Nanobody variants against an alphaproteobacterial DUF4376 domain-containing protein

The target was a DUF4376 domain-containing protein from Alphaproteobacteria.

Target sequence: MSIITIRPKTPTGADVNAERDRRLHMQPFTVAGYNATIVVEGDASDRQNLLALGTIAQGMIEAGSTDLMQYRDGANVVHALTPAQMHELWMKGAALISAVSRASWLLKDDPNGIPADFAEDSYWPA

Starting nanobody, numbered sequentially rather than by an antibody scheme: QVQLQESGGGLVQAGGSLRLSCTTSGRTSDLIVVSWFRQAPGEEREFVGAIRWSDGSTYYADSVKGRFTISRDNAKNTFYLQMNSLKTEDTAVYYCAAVVFFSEGPEEGFSIYWGQGTQVTVSS

Computed backbone of the complex, before any changes:
């Protein structure tokens, strides 16, 4: 077995943020009753877009609307979703963002400093 | 803080038209959705429609689709609800609401702000 020489760089908060963003980027979602995968780009602009459409969807559900809502995904595919499907997409996206963000906070706030192996899957949600 | 003020309400005969305005002020650079809701006496508040600020796309409750149009004035912090072919069932207090997302600061996160409401009365 060869000897591996490790020259560790001290990870920074920026390194953890880059890994967080990588884990949010282009993530696949399914929603009930919709027969295609929706690939969420996951950047800040898309997160605000999901929030906007999700809050509108909630109002449309409460009003009994059946009008389809359009969401352009990270692969530039336009999905026509019911208000219920659009709301589900928003809730699933928000859950992922919350879980990944929490993992990043735990790493950055580690009292022993950011672990050198912070990018290992065991630190992040599945 | 965002403030919303509705105007343009009043009495109109069935079949007529009315245009409501909602003027926004304060920290409006972070608006993401502006919506209209209405509440008739003894009823729960109901969604009328919304406009997504980023691209101007609009959404409507089935009960008003084809009769009501939401638009905004690009030069002002004002958006409109054009109501055509009014019915007595459209009688309500109409509210505008704004969804705002603050990216930083002590108010970070999204908030919903409401106006005071304007009365629309449709007579037969």
């Amino acid at each position: 077995m060869s000897i591996i020489t490790i020259r560790p760089k001290t990870p920074t908060g920026a390194d953890v943020n880059a890994e967080r963003d990588r884990r949010l980027h282009m993530q696949p979602f399914t929603v009930a009753g919709y027969n295609a995968t929706i690939v969420v780009e996951g950047d800040a602009s898309d997160r605000q877009n999901l929030l906007a459409l999700g809050t509108i969807a909630q109002g449309m559900i409460e009003a009994g609307s059946t009008d389809l809502m359009q969401y352009r995904d990270g692969a530039n595919v336009v999905h026509a979703l019911t208000p219920a499907q659009m709301h589900e997409l928003w809730m699933k996206g928000a859950a992922l963002i919350s879980a990944v963000s929490r993992a990043s906070w735990l790493l950055k706030d580690d009292p022993n400093g950011i672990p050198a192996d912070f990018a290992e899957d065991s630190y992040w949600p599945a | 803080q965002v403030q919303l003020q509705e105007s343009g309400g009043g009495l109109v005969q069935a079949g007529g038209s009315l245009r409501l305005s909602c003027t926004t002020s304060g920290r409006t650079s972070d608006l993401i959705v502006v919506s209209w809701f209405r509440q008739a006496p003894g009823e729960e508040r109901e969604f009328v429609g919304a406009i997504r600020w980023s691209d101007g796309s609009t959404y409507y409750a089935d009960s008003v689709k084809g009769r009501f149009t939401i638009s905004r004035d690009n030069a002002k912090n004002t958006f409109y609800l054009q109501m055509n072919s009014l019915k007595t069932e459209d009688t309500a207090v109409y509210y505008c609401a704004a969804v705002v997302f603050f990216s930083e600061g002590p108010e970070e996160g999204f908030s919903i702000y409401w106006g005071q409401g304007t009365q629309v009365t449709v007579s037969s």

All structures and binding outcomes described here were predicted by computation, and none came from an experiment.

1. The first variant combined I32L in CDR1, R52N and Y59A in CDR2, and F110M in CDR3, and it scored far below the parent sequence, here the starting nanobody. In the parent, binder I32 and F110 lay against target L51, R52 hydrogen-bonded to target N49, and Y59 covered target I56, M60 and M69. The variant could not be placed reliably on the target. Shortening R52 and Y59 probably removed useful contact, but no swap could be blamed individually.

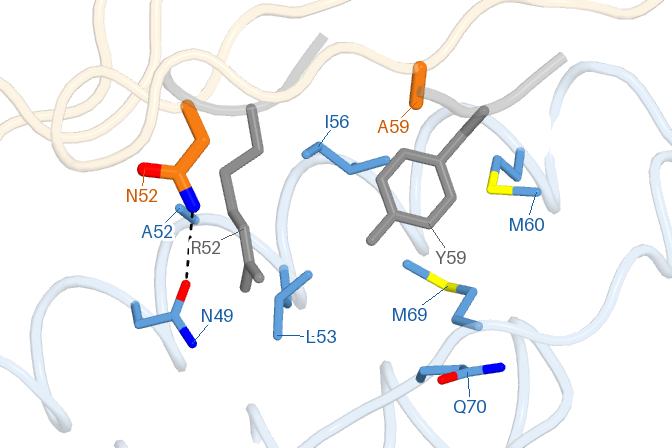
Y59A and R52N near target N49, I56, M60 and M69, with old side chains in gray, new ones in orange and target residues in blue. These views use one predicted model apiece and draw its polar contacts as dashes; the discussion ignores those that don't recur across predictions.

2. F101H, a single swap in CDR3, ranked lower than the parent sequence. The phenylalanine had rested on Q48 and L51 of a target helix, whereas the histidine variant had no dependable binding geometry. Histidine retains a flat ring but is smaller and more polar, which may have made it a poorer partner for the leucine.

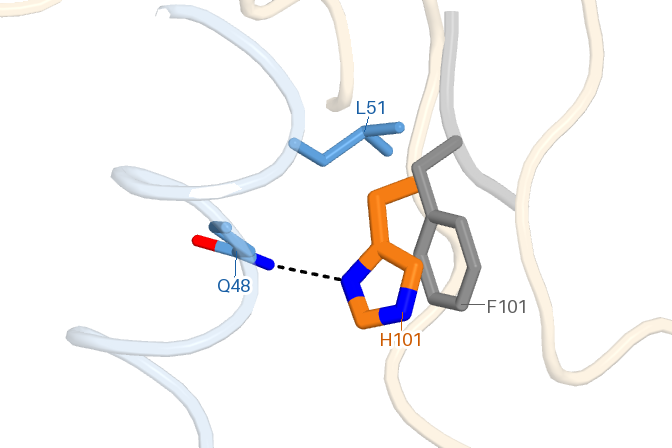
F101H beside target Q48 and L51.

3. With Y59T alone in CDR2, the variant scored far below the parent sequence. The tyrosine had spanned target I56 and M60 on the helix and M69 on a strand. Although the new contacts could not be established, a short, branched threonine would be unlikely to reach across that nonpolar patch.

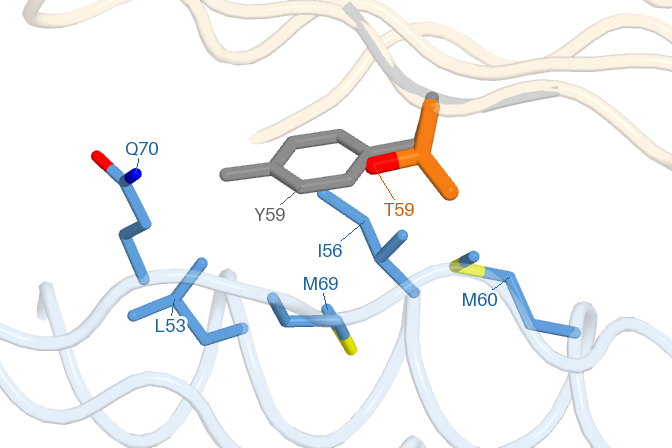
Y59T superimposed on the parent's pose, with target I56, M60 and M69.

4. V33L in CDR1, Y59M in CDR2, and F101T and F110M in CDR3 together ranked much lower than the parent sequence. Binder V33 had fitted against target A52 and I56, Y59 against the patch around target M60, and both phenylalanines against target L51. No trustworthy complex emerged. Losing three aromatic rings plausibly cost too much packing surface, even though two were replaced by nonpolar methionine.

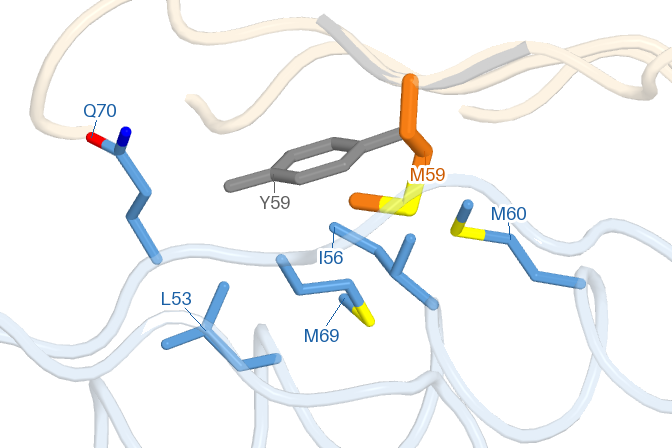
Y59M overlaid on the parent's pose, near target I56, M60 and M69.

5. A variant carrying I32L and V33P in CDR1 with A50V and R52L in CDR2 scored far below the parent sequence. The four original residues had lined the target helix between N49 and I56, with the small binder A50 against target I56. The variant's placement was uncertain. Proline may have distorted the backbone, valine may have crowded target I56, and leucine could not supply the arginine's hydrogen bond, but these effects were not separated.

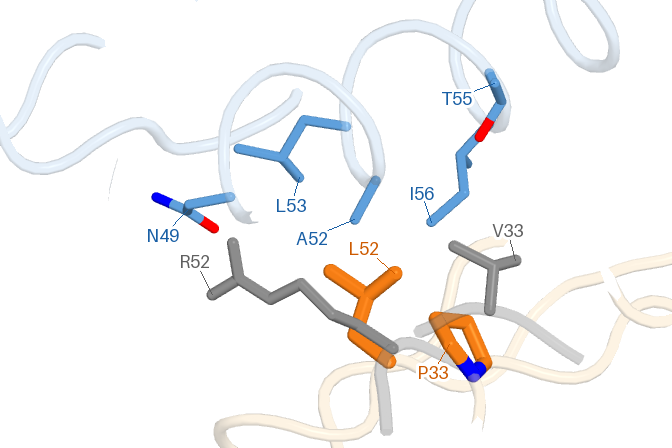
R52L and V33P laid onto the parent's pose, with target N49, A52, L53 and I56.

6. The CDR1 swap I32Y ranked much lower than the parent sequence. Isoleucine had made nonpolar contact with target L51 and A52, and the prediction gave no firm position for the tyrosine variant. The result suggested that this part of the helix accommodated a compact aliphatic group more readily than a long ring with a polar tip.

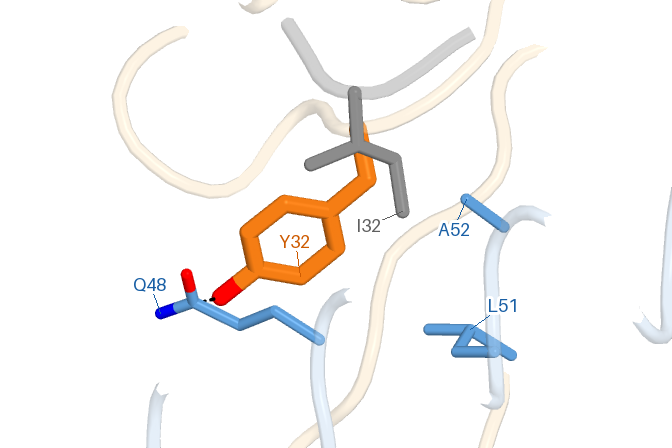
I32Y next to target Q48, L51 and A52.

7. V33E, at the neighboring CDR1 position, scored far below the parent sequence. Valine had sat against target A52 and I56, neither of which has a side chain able to pair with a charge. The variant's contacts were unresolved, but the cost of burying a carboxylate on that surface was a likely explanation.

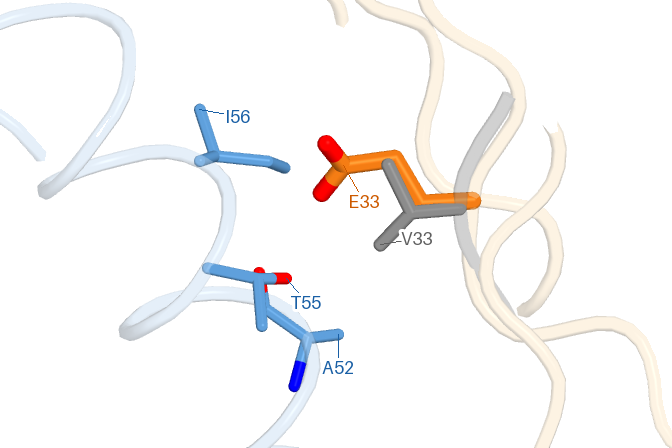
V33E superimposed on the parent's pose, beside target A52, T55 and I56.

8. Placing an aromatic ring at the same site, V33Y, gave a variant that ranked far lower than the parent sequence. No reliable arrangement replaced the valine's fit against target A52 and I56. Because tyrosine is uncharged, charge could not explain both results at binder position 33, and limited room probably mattered too.

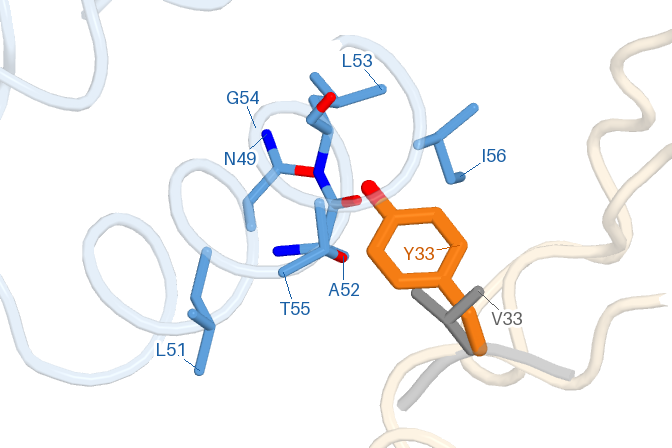
V33Y overlaid on the parent's pose, among target residues including A52, T55 and I56.

9. R52M and Y59V in CDR2, combined with F101I and F110Y in CDR3, scored far below the parent sequence. These swaps removed the hydrogen-bond donor to target N49, the ring over target M60 and one of the rings on target L51. The resulting pose was too uncertain to interpret. Valine resembles threonine in shape, so variant 3 made Y59V a plausible contributor.

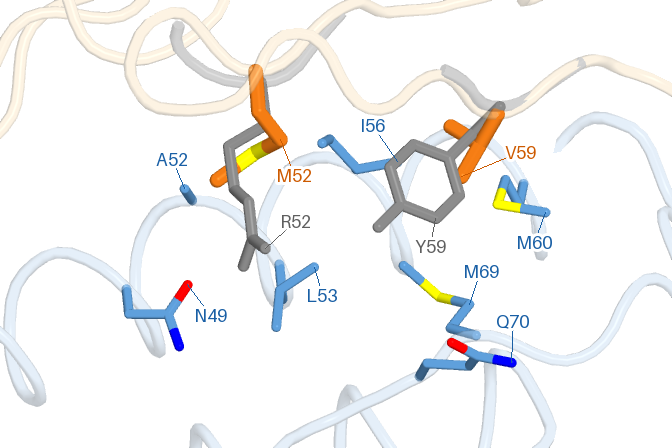
R52M and Y59V laid onto the parent's pose, with target N49, I56, M60 and M69.

10. P106D in CDR3 scored far above the parent sequence. Proline had made no consistent contact, whereas aspartate formed a salt bridge with target K108. Elsewhere, binder E108 gained a salt bridge with target R47 and binder F110 reached target W90, while binder D62 lost its hydrogen bond to target S65. The new charge pair, perhaps helped by release of the proline's backbone constraint, appeared to seat CDR3 against basic residues on the target helices. This variant became the parent sequence.

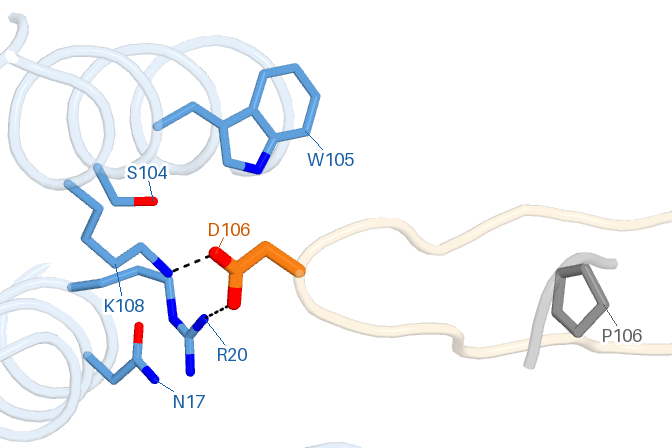
P106D with the earlier binder laid onto the new pose, near target R20, W105 and K108.

11. Shortening a nearby acidic side chain with E104D produced a variant that ranked higher than the parent sequence. Neither residue held a steady contact with the target. Further along CDR3, however, binder G105 and D106 gained backbone hydrogen bonds to target R20 and W105, respectively. The benefit was therefore probably indirect, arising from the shape of the loop. E104D was carried forward.

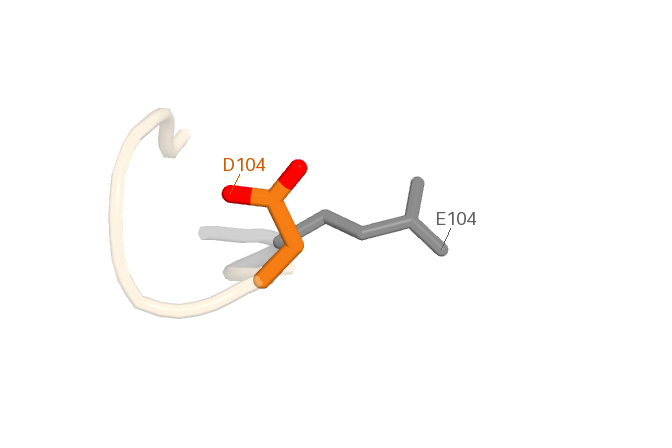
E104D, with no target residue close enough to be drawn.

12. R52T in CDR2 ranked about level with the parent sequence. Arginine had hydrogen-bonded to target N49 and lain along target A52 and L53, while threonine only grazed target L53 and I56. Binder Y59 picked up a contact with target L53. Either this offset the loss or the arginine's contacts had contributed little, and the swap was not retained.

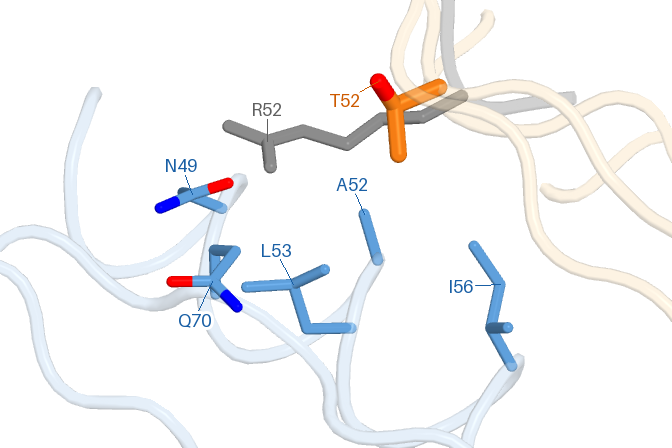
R52T near target N49, A52, L53 and I56.

13. A50S in CDR2 was combined with F101W, E108D and F110H in CDR3, and the variant scored far below the parent sequence. Binder A50 had contacted target I56, both phenylalanines had met target L51, and binder E108 had paired with target R47. The variant lacked a credible pose. Added polarity at binder positions 50 and 110, or added bulk at 101, could have disturbed the nonpolar contacts, but the cause was not isolated.

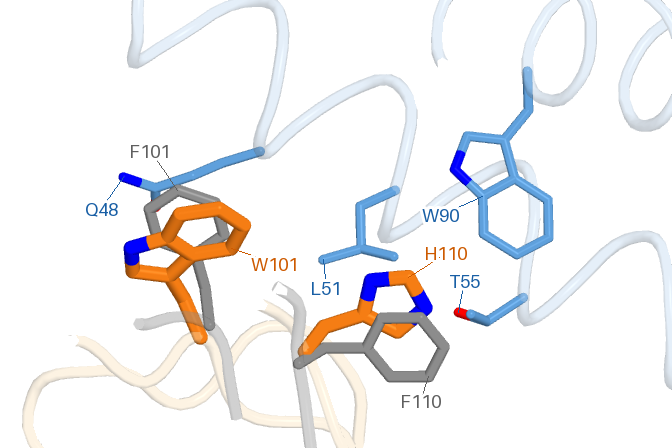
F110H and F101W superimposed on the parent's pose, with target Q48, L51, T55 and W90.

14. D30G in CDR1, R52I and W53L in CDR2, and E108D in CDR3 together scored above the parent sequence. Binder I52 gave up the hydrogen bond to target N49 but kept contact with target A52 and L53 and added I56. Binder Y59 gained contact with target L53 and a hydrogen bond to the backbone of target Q70. Binder D108 preserved the salt bridge with target R47, and binder positions 30 and 53 had no persistent contact before or after. Isoleucine plausibly suited the nonpolar helix face, although the gain could not be assigned to one swap. All four passed into the parent sequence.

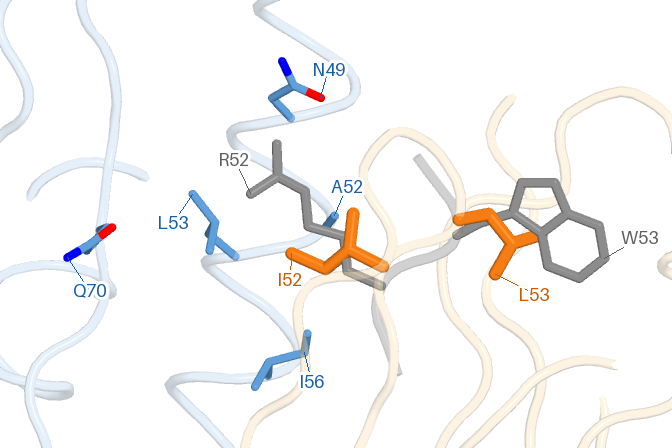
Binder R52I and W53L, with target N49, A52, L53, I56 and Q70.

15. The CDR3 reversal D108E left the ranking essentially unchanged from the parent sequence. Both acids lay against target R47 and formed a salt bridge with it. Binder D106 lost a salt bridge that it made with target R20 in the parent, at no evident cost. Either side-chain length thus seemed acceptable, which suggested that the gain in variant 14 came from among its other swaps. D108 was kept.

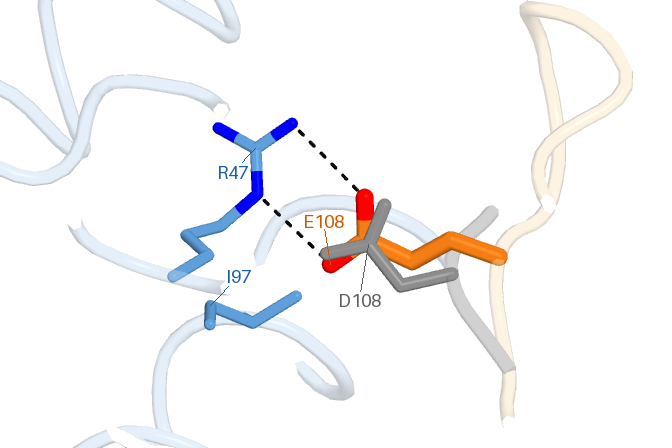
D108E beside target R47 and I97.

16. S103Y in CDR3 scored about the same as the parent sequence. Serine had only brushed target R47, whereas tyrosine hydrogen-bonded to target R20. At the same time, binder D106 lost its salt bridge with that arginine. The loop appeared to have traded one interaction with R20 for another, and the parent was retained.

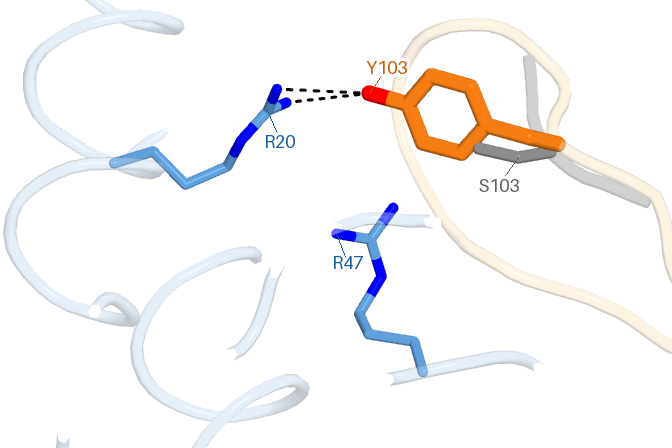
S103Y near target R20 and R47.

17. Adding a hydroxyl in CDR3 through F110Y gave a variant that ranked on a par with the parent sequence. Both rings rested on target L51 and W90, and the hydroxyl gained no hydrogen bond to the target. The shared ring presumably supplied what this site needed, making F110Y an unlikely main cause of the drop in variant 9, although that background differed. F110 remained in place.

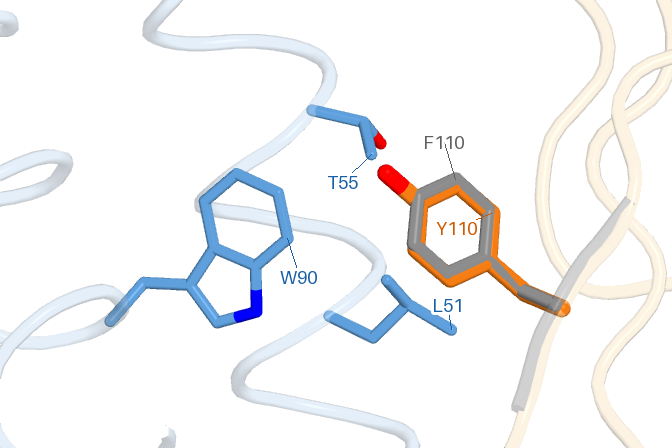
F110Y with target L51, T55 and W90.

18. V33T in CDR1, together with D106E, E107R and F110P in CDR3, ranked lower than the parent sequence. Binder T33, similar in shape to valine, still met target A52 and I56. In contrast, binder E106 held neither of the aspartate's salt bridges with target R20 and K108. Binder R107 stayed on target W105 but brought a positive charge near target K108, and binder P110 kept target L51 while losing W90. Binder I32 and F101 also lost their packing against target L51, as did binder D108 against target R47. Charge repulsion and an altered loop shape were plausible causes, though no swap was tested alone, and none was kept.

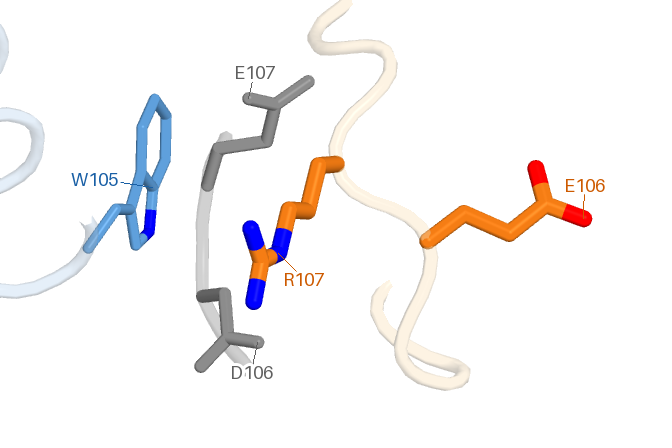
D106E and E107R with the earlier binder laid onto the new pose, beside target W105.

The best design overall was variant 14, which ranked far higher than the starting nanobody and had a confidently predicted interface. It carried D30G, R52I, W53L, E104D, P106D and E108D.

Final sequence: QVQLQESGGGLVQAGGSLRLSCTTSGRTSGLIVVSWFRQAPGEEREFVGAIILSDGSTYYADSVKGRFTISRDNAKNTFYLQMNSLKTEDTAVYYCAAVVFFSDGDEDGFSIYWGQGTQVTVSS

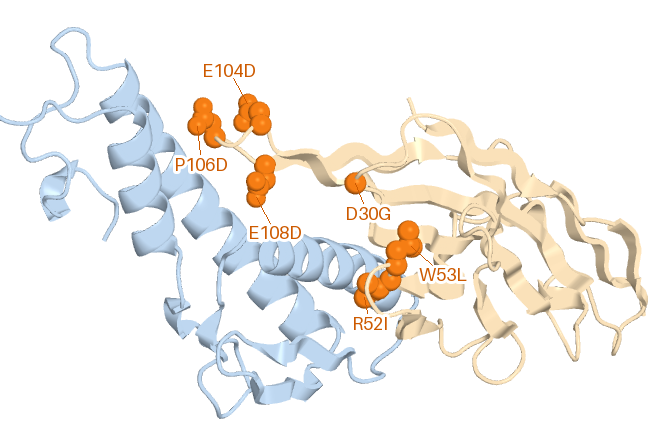
The whole final complex, with the target in pale blue, the binder in pale orange and side chains that differ from the start as orange spheres.

Taken together, the predictions favored a close nonpolar fit along the target helix from L51 to M60. Compact binder side chains at I32, V33, A50 and I52 supplied much of it, alongside framework F47, although position 52 also tolerated arginine or threonine. Aromatic rings flanked them: Y59 over target L53, I56, M60 and M69, F101 on target Q48 and L51, and phenylalanine or tyrosine at 110 against target L51 and W90. At the edge, framework D62 and K65 made polar contacts with target S65 and D67, respectively, but their importance was not tested.

The predictions also favored an acidic CDR3 facing target R20, R47 and K108. Aspartate at binder position 106 gave the clearest gain in predicted binding, aspartate at 104 appeared to help through loop shape, and either acid served at 108. The single swaps argued against bulk at binder position 32, a large or acidic side chain at 33, a short one at 59 and a more polar ring at 101. Positive charge near target K108 and loss of the ring at binder position 110 also looked unfavorable, though that evidence came only from combined swaps.